Mutating a minibinder against UPF0225 protein KDF56_19580

The target is the bacterial UPF0225 protein KDF56_19580.

Target sequence: MNDSETERPQRRDERPCPCGSGRSYGTCCMPFHHGKAKAPTAEALMRSRYSAYYFRNSDYLVETKHPDHREPGLRKGLEKTIHQVNWAGLEILSISKGGHDDKTGKVEFIARYFAQGEPQEHHEISRFRRFKGEWKYVDDRG

Starting binder: MERFEDLSPEEFLEFMESVHRLMPGSERADELREVIRKMERGEGDRREIMREFIRVIIKALYL

All structures here are computed, and each mutation's effect on binding is inferred from those predictions rather than measured.

1. We change binder R to E at position 51 and I to K at 54, in helix 3. R51 contacts target A115, Q116 and E118, while I54 lies against target Y113 and A115. This variant's predicted binding falls far below that of the start, which remains the working design. E51 keeps only A115, and K54 hardly reaches the target. An acid near target E118 and lost hydrophobic contact could both contribute.

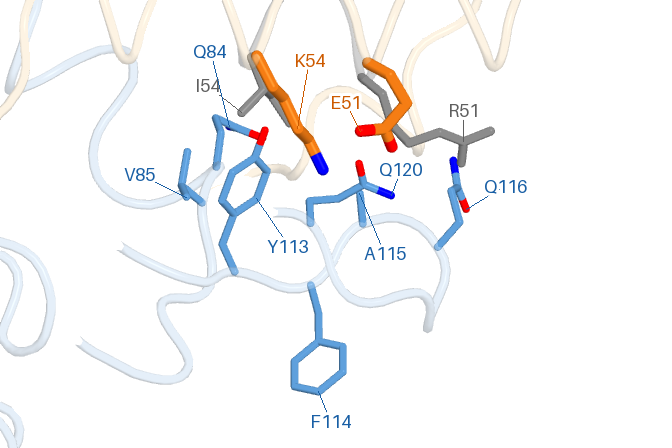
R51E and I54K near target Y113, A115 and Q116, with old side chains gray, new ones orange and target residues blue. Only one of the repeated predictions is pictured each time, with dashes for its possible hydrogen bonds; the text goes by what most predictions agree on, which may be fewer bonds.

2. S to R at position 18, in helix 1, replaces a hydrogen bond donor or acceptor paired with target K80; R to K at 51 alters the contact with target A115, Q116 and E118. The pair is predicted to be binding-neutral and is left out. R18 only grazes K80, while K51 forms a salt bridge with E118, so lysine seems an adequate stand-in.

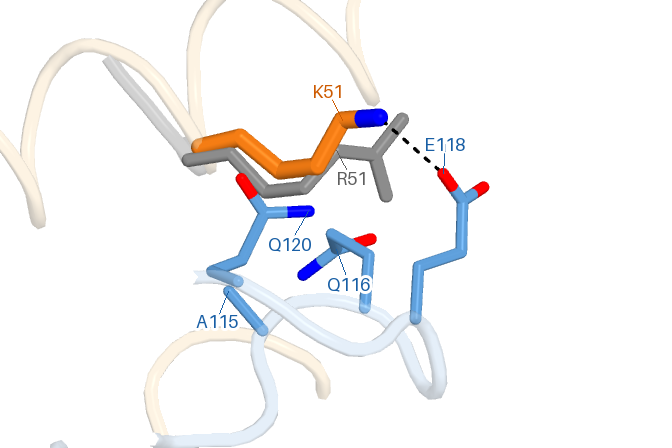
R51K beside target A115, Q116, E118 and Q120.

3. E to T at position 2 alters a loop residue whose backbone hydrogen-bonds to target Q84. With it comes I to F at 58, where helix 3 meets target W87, Y113 and H122. I flag this variant as probably much looser than the working design. T2 lets go of the target. F58 adds target V85, but binder I54 and Y62 each lose a contact, suggesting the ring crowds its neighbors.

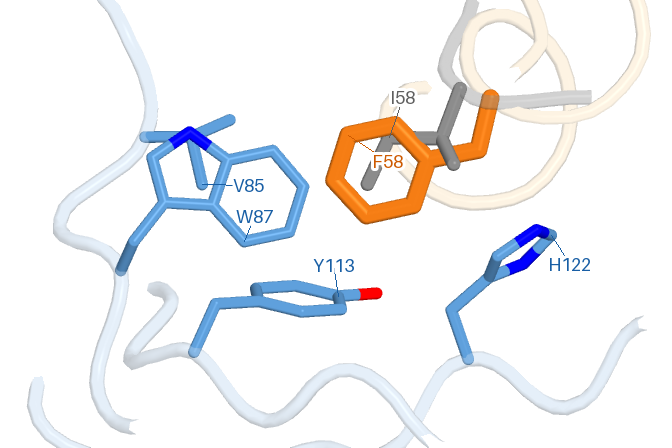
I58F among target V85, W87, Y113 and H122.

4. I to E at position 54, beside target Y113 and A115, accompanies L to T at 63, the C-terminus, which nestles against target Y53, W87 and F109. Modelled binding parallels the working design, which we keep. E54 retains A115, and T63 moves over to target E124, Y137 and D140. Those new contacts may offset the lost aromatic packing.

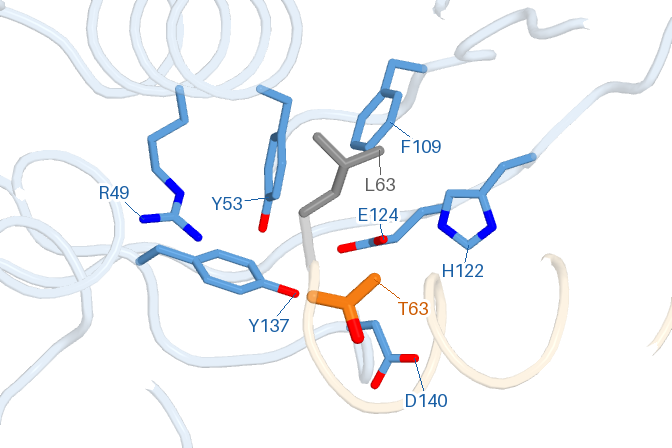
L63T with target Y53, F109, E124, Y137 and D140.

5. Next come M to T at position 50, which touches target Q116, and I to T at 58, against target W87, Y113 and H122. Together they are a predicted loss for binding and are discarded. Both threonines keep those partners, though binder F4, F15 and L61 lose contacts. A smaller, polar side chain plausibly suits the aromatic patch around 58 less well.

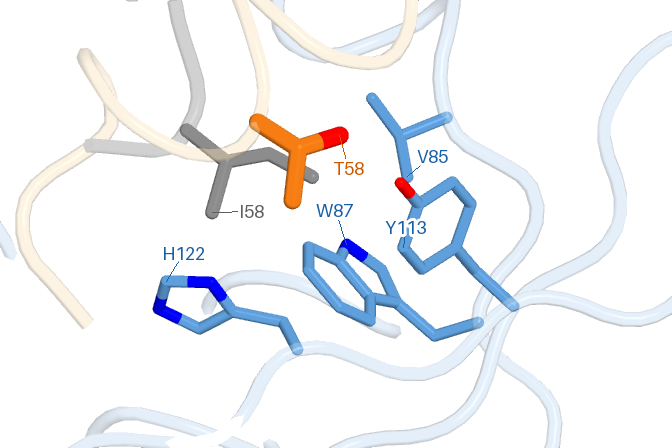
I58T facing target V85, W87, Y113 and H122.

6. We change L to I at position 61, over target G77, and Y to H at 62. Y62 contacts target Y53, L78, V85 and W87 and hydrogen-bonds to T81 and the I82 backbone. This one is probably indistinguishable from the working design, which stays. I61 adds L78, while H62 holds Y53 and a hydrogen bond to T81. A smaller polar ring may preserve what matters most.

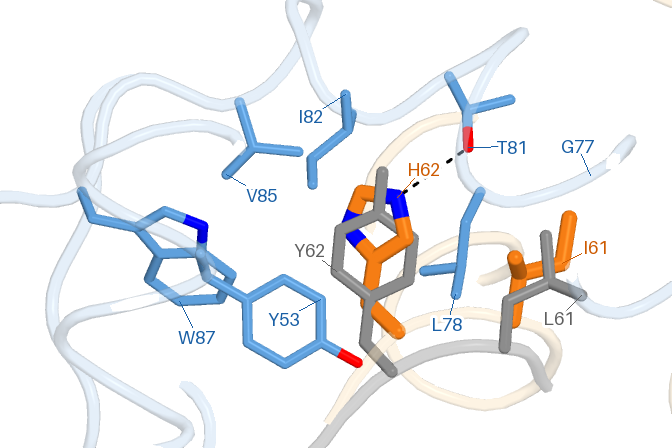
Y62H and L61I near target Y53, G77, L78 and T81.

7. R to L at position 47 replaces a residue hydrogen-bonded to the backbone of target Q116, and L to V at 61 shortens the one over target G77. Predicted binding matches the working design, so neither is kept. L47 still touches Q116 without the hydrogen bond, and V61 reaches both G77 and L78. Position 61 appears to accept various aliphatic shapes.

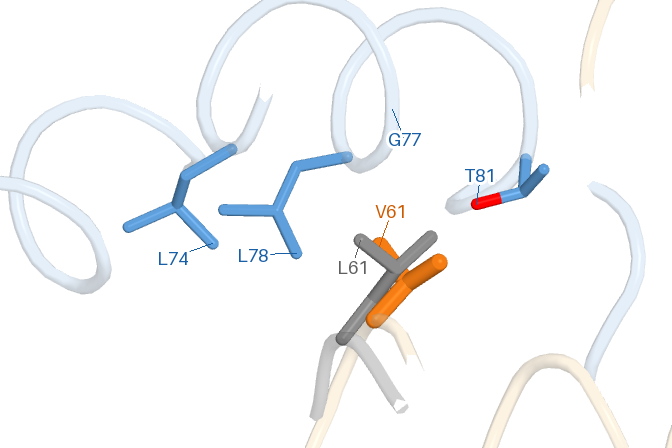
L61V beside target L74, G77, L78 and T81.

8. E to Q at position 2, bonded through its backbone to target Q84, is paired with I to A at 58, on target W87, Y113 and H122. The model calls this a loss for binding, and we drop it. Q2 scarcely meets Q84, A58 cannot reach H122, and binder Y62 loses target Y53. Alanine probably underfills the patch, though position 2 may share the blame.

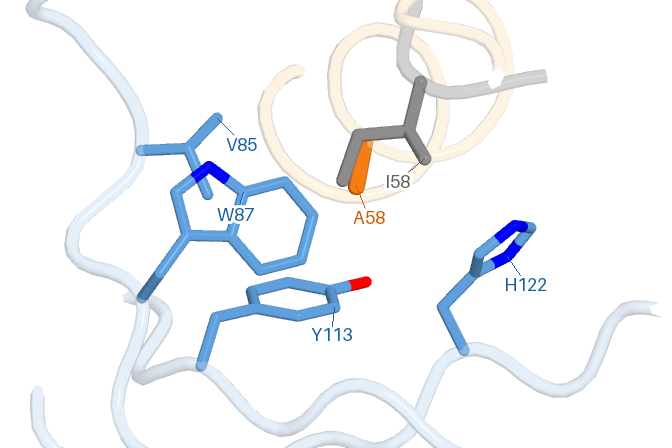
I58A opposite target V85, W87, Y113 and H122.

9. We change I to E at position 58, against target W87, Y113 and H122, and Y to F at 62, which hydrogen-bonds to target T81 and I82. I flag this as probably far looser than the working design. The model cannot place the binder reliably, so there are no new contacts to interpret. Burying a carboxylate and removing tyrosine's hydroxyl are both plausible costs.

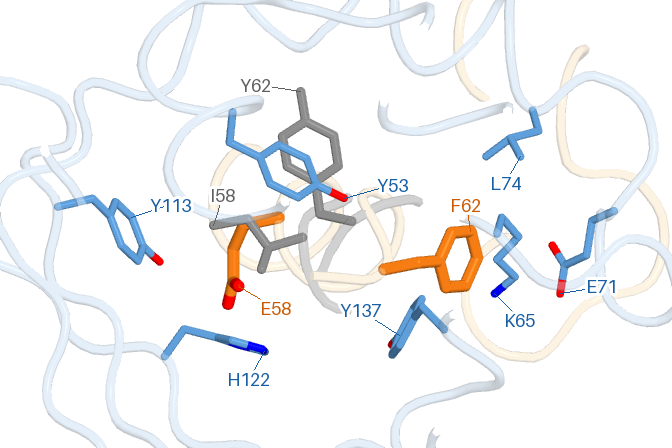
Y62F and I58E with target Y53, K65, E71, Y113 and H122.

10. V to L at position 35, in helix 2, alters a residue with no stable target contact. L to F at 63 enlarges the one against target Y53, W87 and F109. The variant's predicted binding outperforms the working design, and both mutations carry forward. F63 keeps those partners and adds target M46, Y50, A111 and H122, although binder R28 loses its salt bridge to target D140. L35 stays off the interface, so better filling of this aromatic pocket is the likelier explanation.

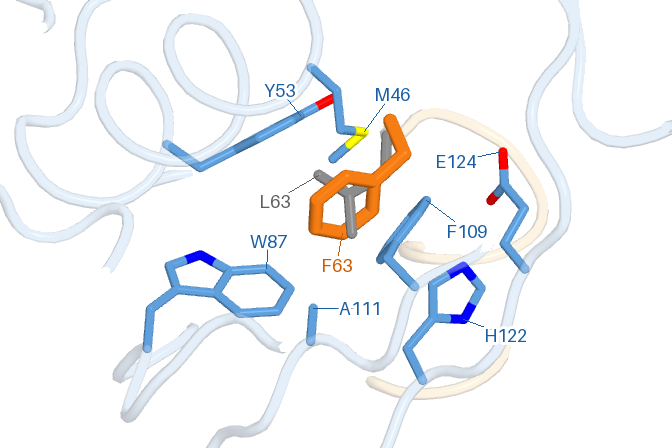
L63F among target M46, Y53, W87, F109, A111 and H122.

11. S to D at position 18, hydrogen-bonded to target K80, comes with M to K at 50, beside target Q116. These are computed to be binding-neutral and are not adopted. D18 makes a salt bridge to K80, and K50 still rests on Q116. Perhaps the ion pair is worth little more than the hydrogen bond it replaces.

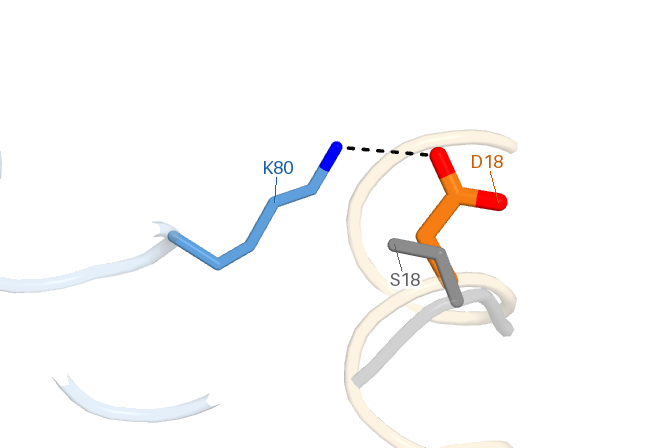
S18D next to target K80.

12. We change E to R at position 2, backbone-bonded to target Q84, and Y to E at 62, which touches target Y53, L78 and W87 and hydrogen-bonds to T81 and I82. This variant is probably much looser than the working design and is set aside. R2 keeps its backbone bond, but E62 leaves the tyrosine's site for a salt bridge to target K65, uncomfortably near target E71. Vacating that site is the likely cost.

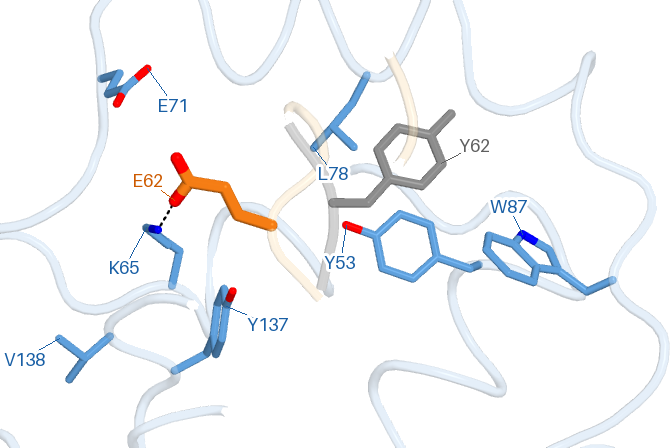
Y62E with target Y53, K65, E71, L78, W87 and Y137.

13. F to I at position 4 and L to M at 7 both fall in the N-terminal loop. F4 leans on target Q84 and hydrogen-bonds to it through the backbone; L7 has no lasting contact. Predicted binding surpasses the working design, so we carry both forward. I4 keeps the same contacts, M7 stays clear, and binder F15 and I54 now reach Q84, with I54 losing target A115. Subtle repacking around Q84 may help, but neither mutation can be credited alone.

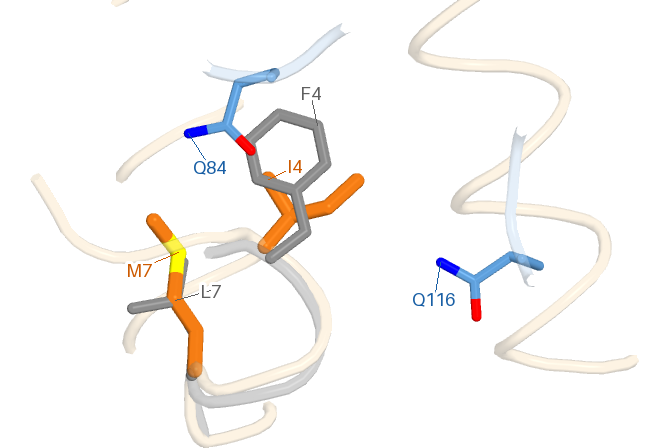
F4I and L7M near target Q84 and Q116.

14. I to Y at position 4, on target Q84, joins I to H at 54, on target Q84, V85 and Y113. The combination is a predicted loss for binding and is not kept. Y4 preserves its contacts, while H54 retains V85 and Y113, adds A115 and hydrogen-bonds to the Q84 backbone. The contacts do not explain the drop.

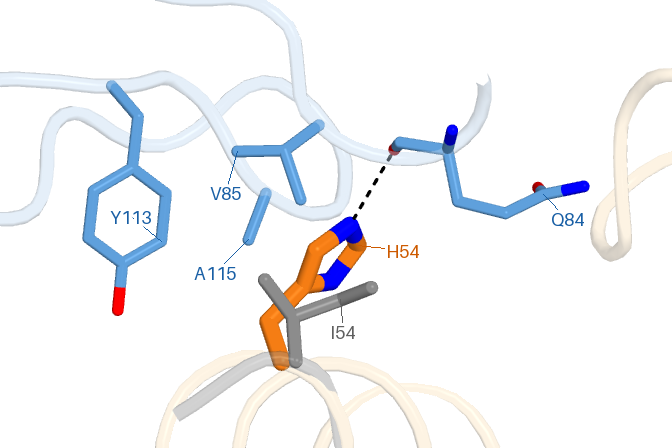
I54H beside target Q84, V85, Y113 and A115.

15. S to D at position 18, facing target K80, now accompanies R to I at 51, which touches target A115 and Q120 and forms a salt bridge with E118. I flag this as probably level with the working design, which stands. D18 pairs with K80, and I51 lies on target A115 and Q116. Binder R47 takes over the E118 salt bridge, which may compensate.

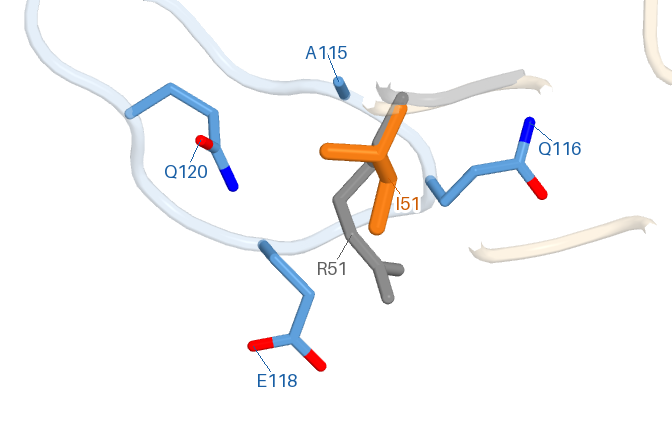
R51I near target A115, Q116, E118 and Q120.

16. E to K at position 17 reverses a charge with no steady target partner, while S to D at 18 changes the residue hydrogen-bonded to target K80. Expected binding parallels the working design, so nothing changes. K17 stays off the target, and D18 again bridges to K80, apparently without net benefit.

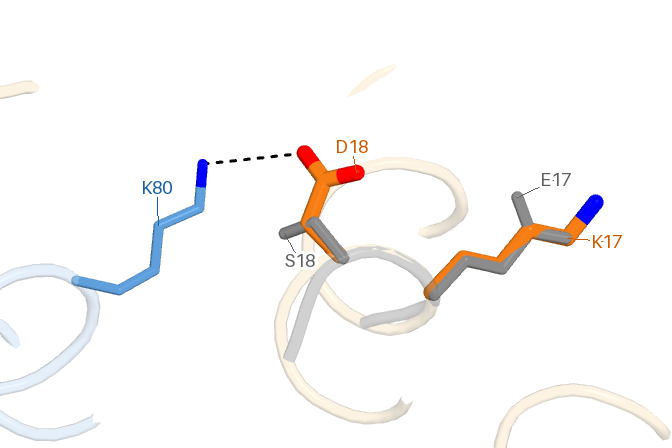
S18D and E17K by target K80.

17. We change M to K at position 50, against target Q116, and R to I at 51, which contacts target A115, Q120 and E118. The pair is binding-neutral in the model and is left out. K50 and I51 both touch Q116, while binder S18 loses its bond to target K80. Binder R47 again picks up E118, suggesting either arginine can serve.

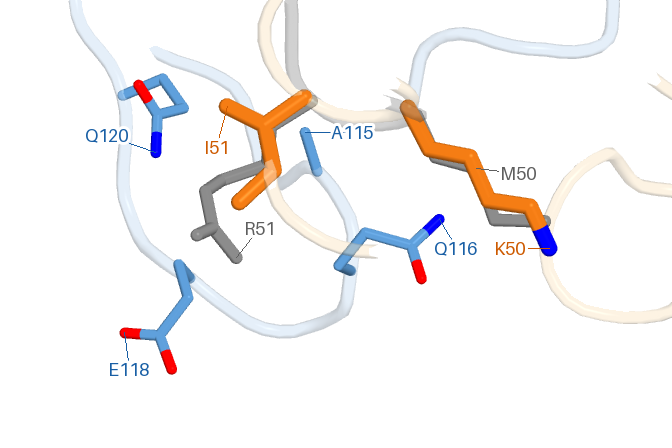
R51I and M50K alongside target A115, Q116, E118 and Q120.

The best design is variant 13, carrying F4I, L7M, V35L and L63F. Its interface is confidently modelled, and its predicted binding is far better than the start's.

Final binder: MERIEDMSPEEFLEFMESVHRLMPGSERADELRELIRKMERGEGDRREIMREFIRVIIKALYF

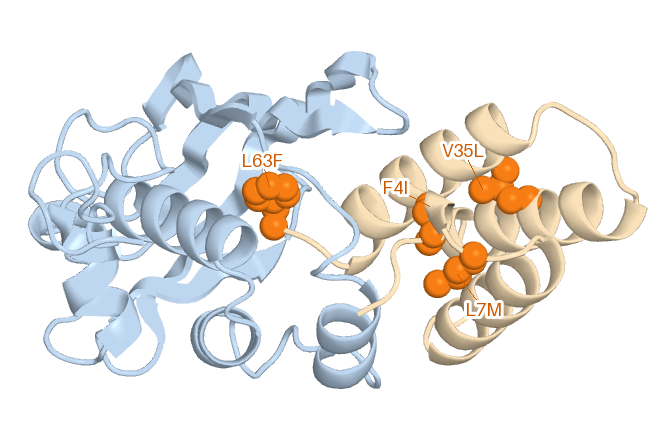
The final complex, with target pale blue, binder pale orange and side chains that differ from the start as orange spheres.

The predictions favor an interface carried by the end of helix 3 and the C-terminal tail, though paired mutations make individual assignments tentative. Binder position 63 does best with phenylalanine in the pocket lined by target M46, Y50, Y53, W87 and F109. Position 62 favors a ring that can hydrogen-bond to target T81, tyrosine or histidine. Position 58 favors isoleucine against target W87, Y113 and H122; every variant that made it larger, smaller or polar fared worse.

Around target Q84, the best model has isoleucine at binder positions 4 and 54, although E54 was tolerated in one pairing. Positions 18, 47, 50, 51 and 61 are more forgiving, and a new salt bridge to target K80 brings no evident gain. The predictions argue against acids at 58 or 62, and against combining E51 with K54.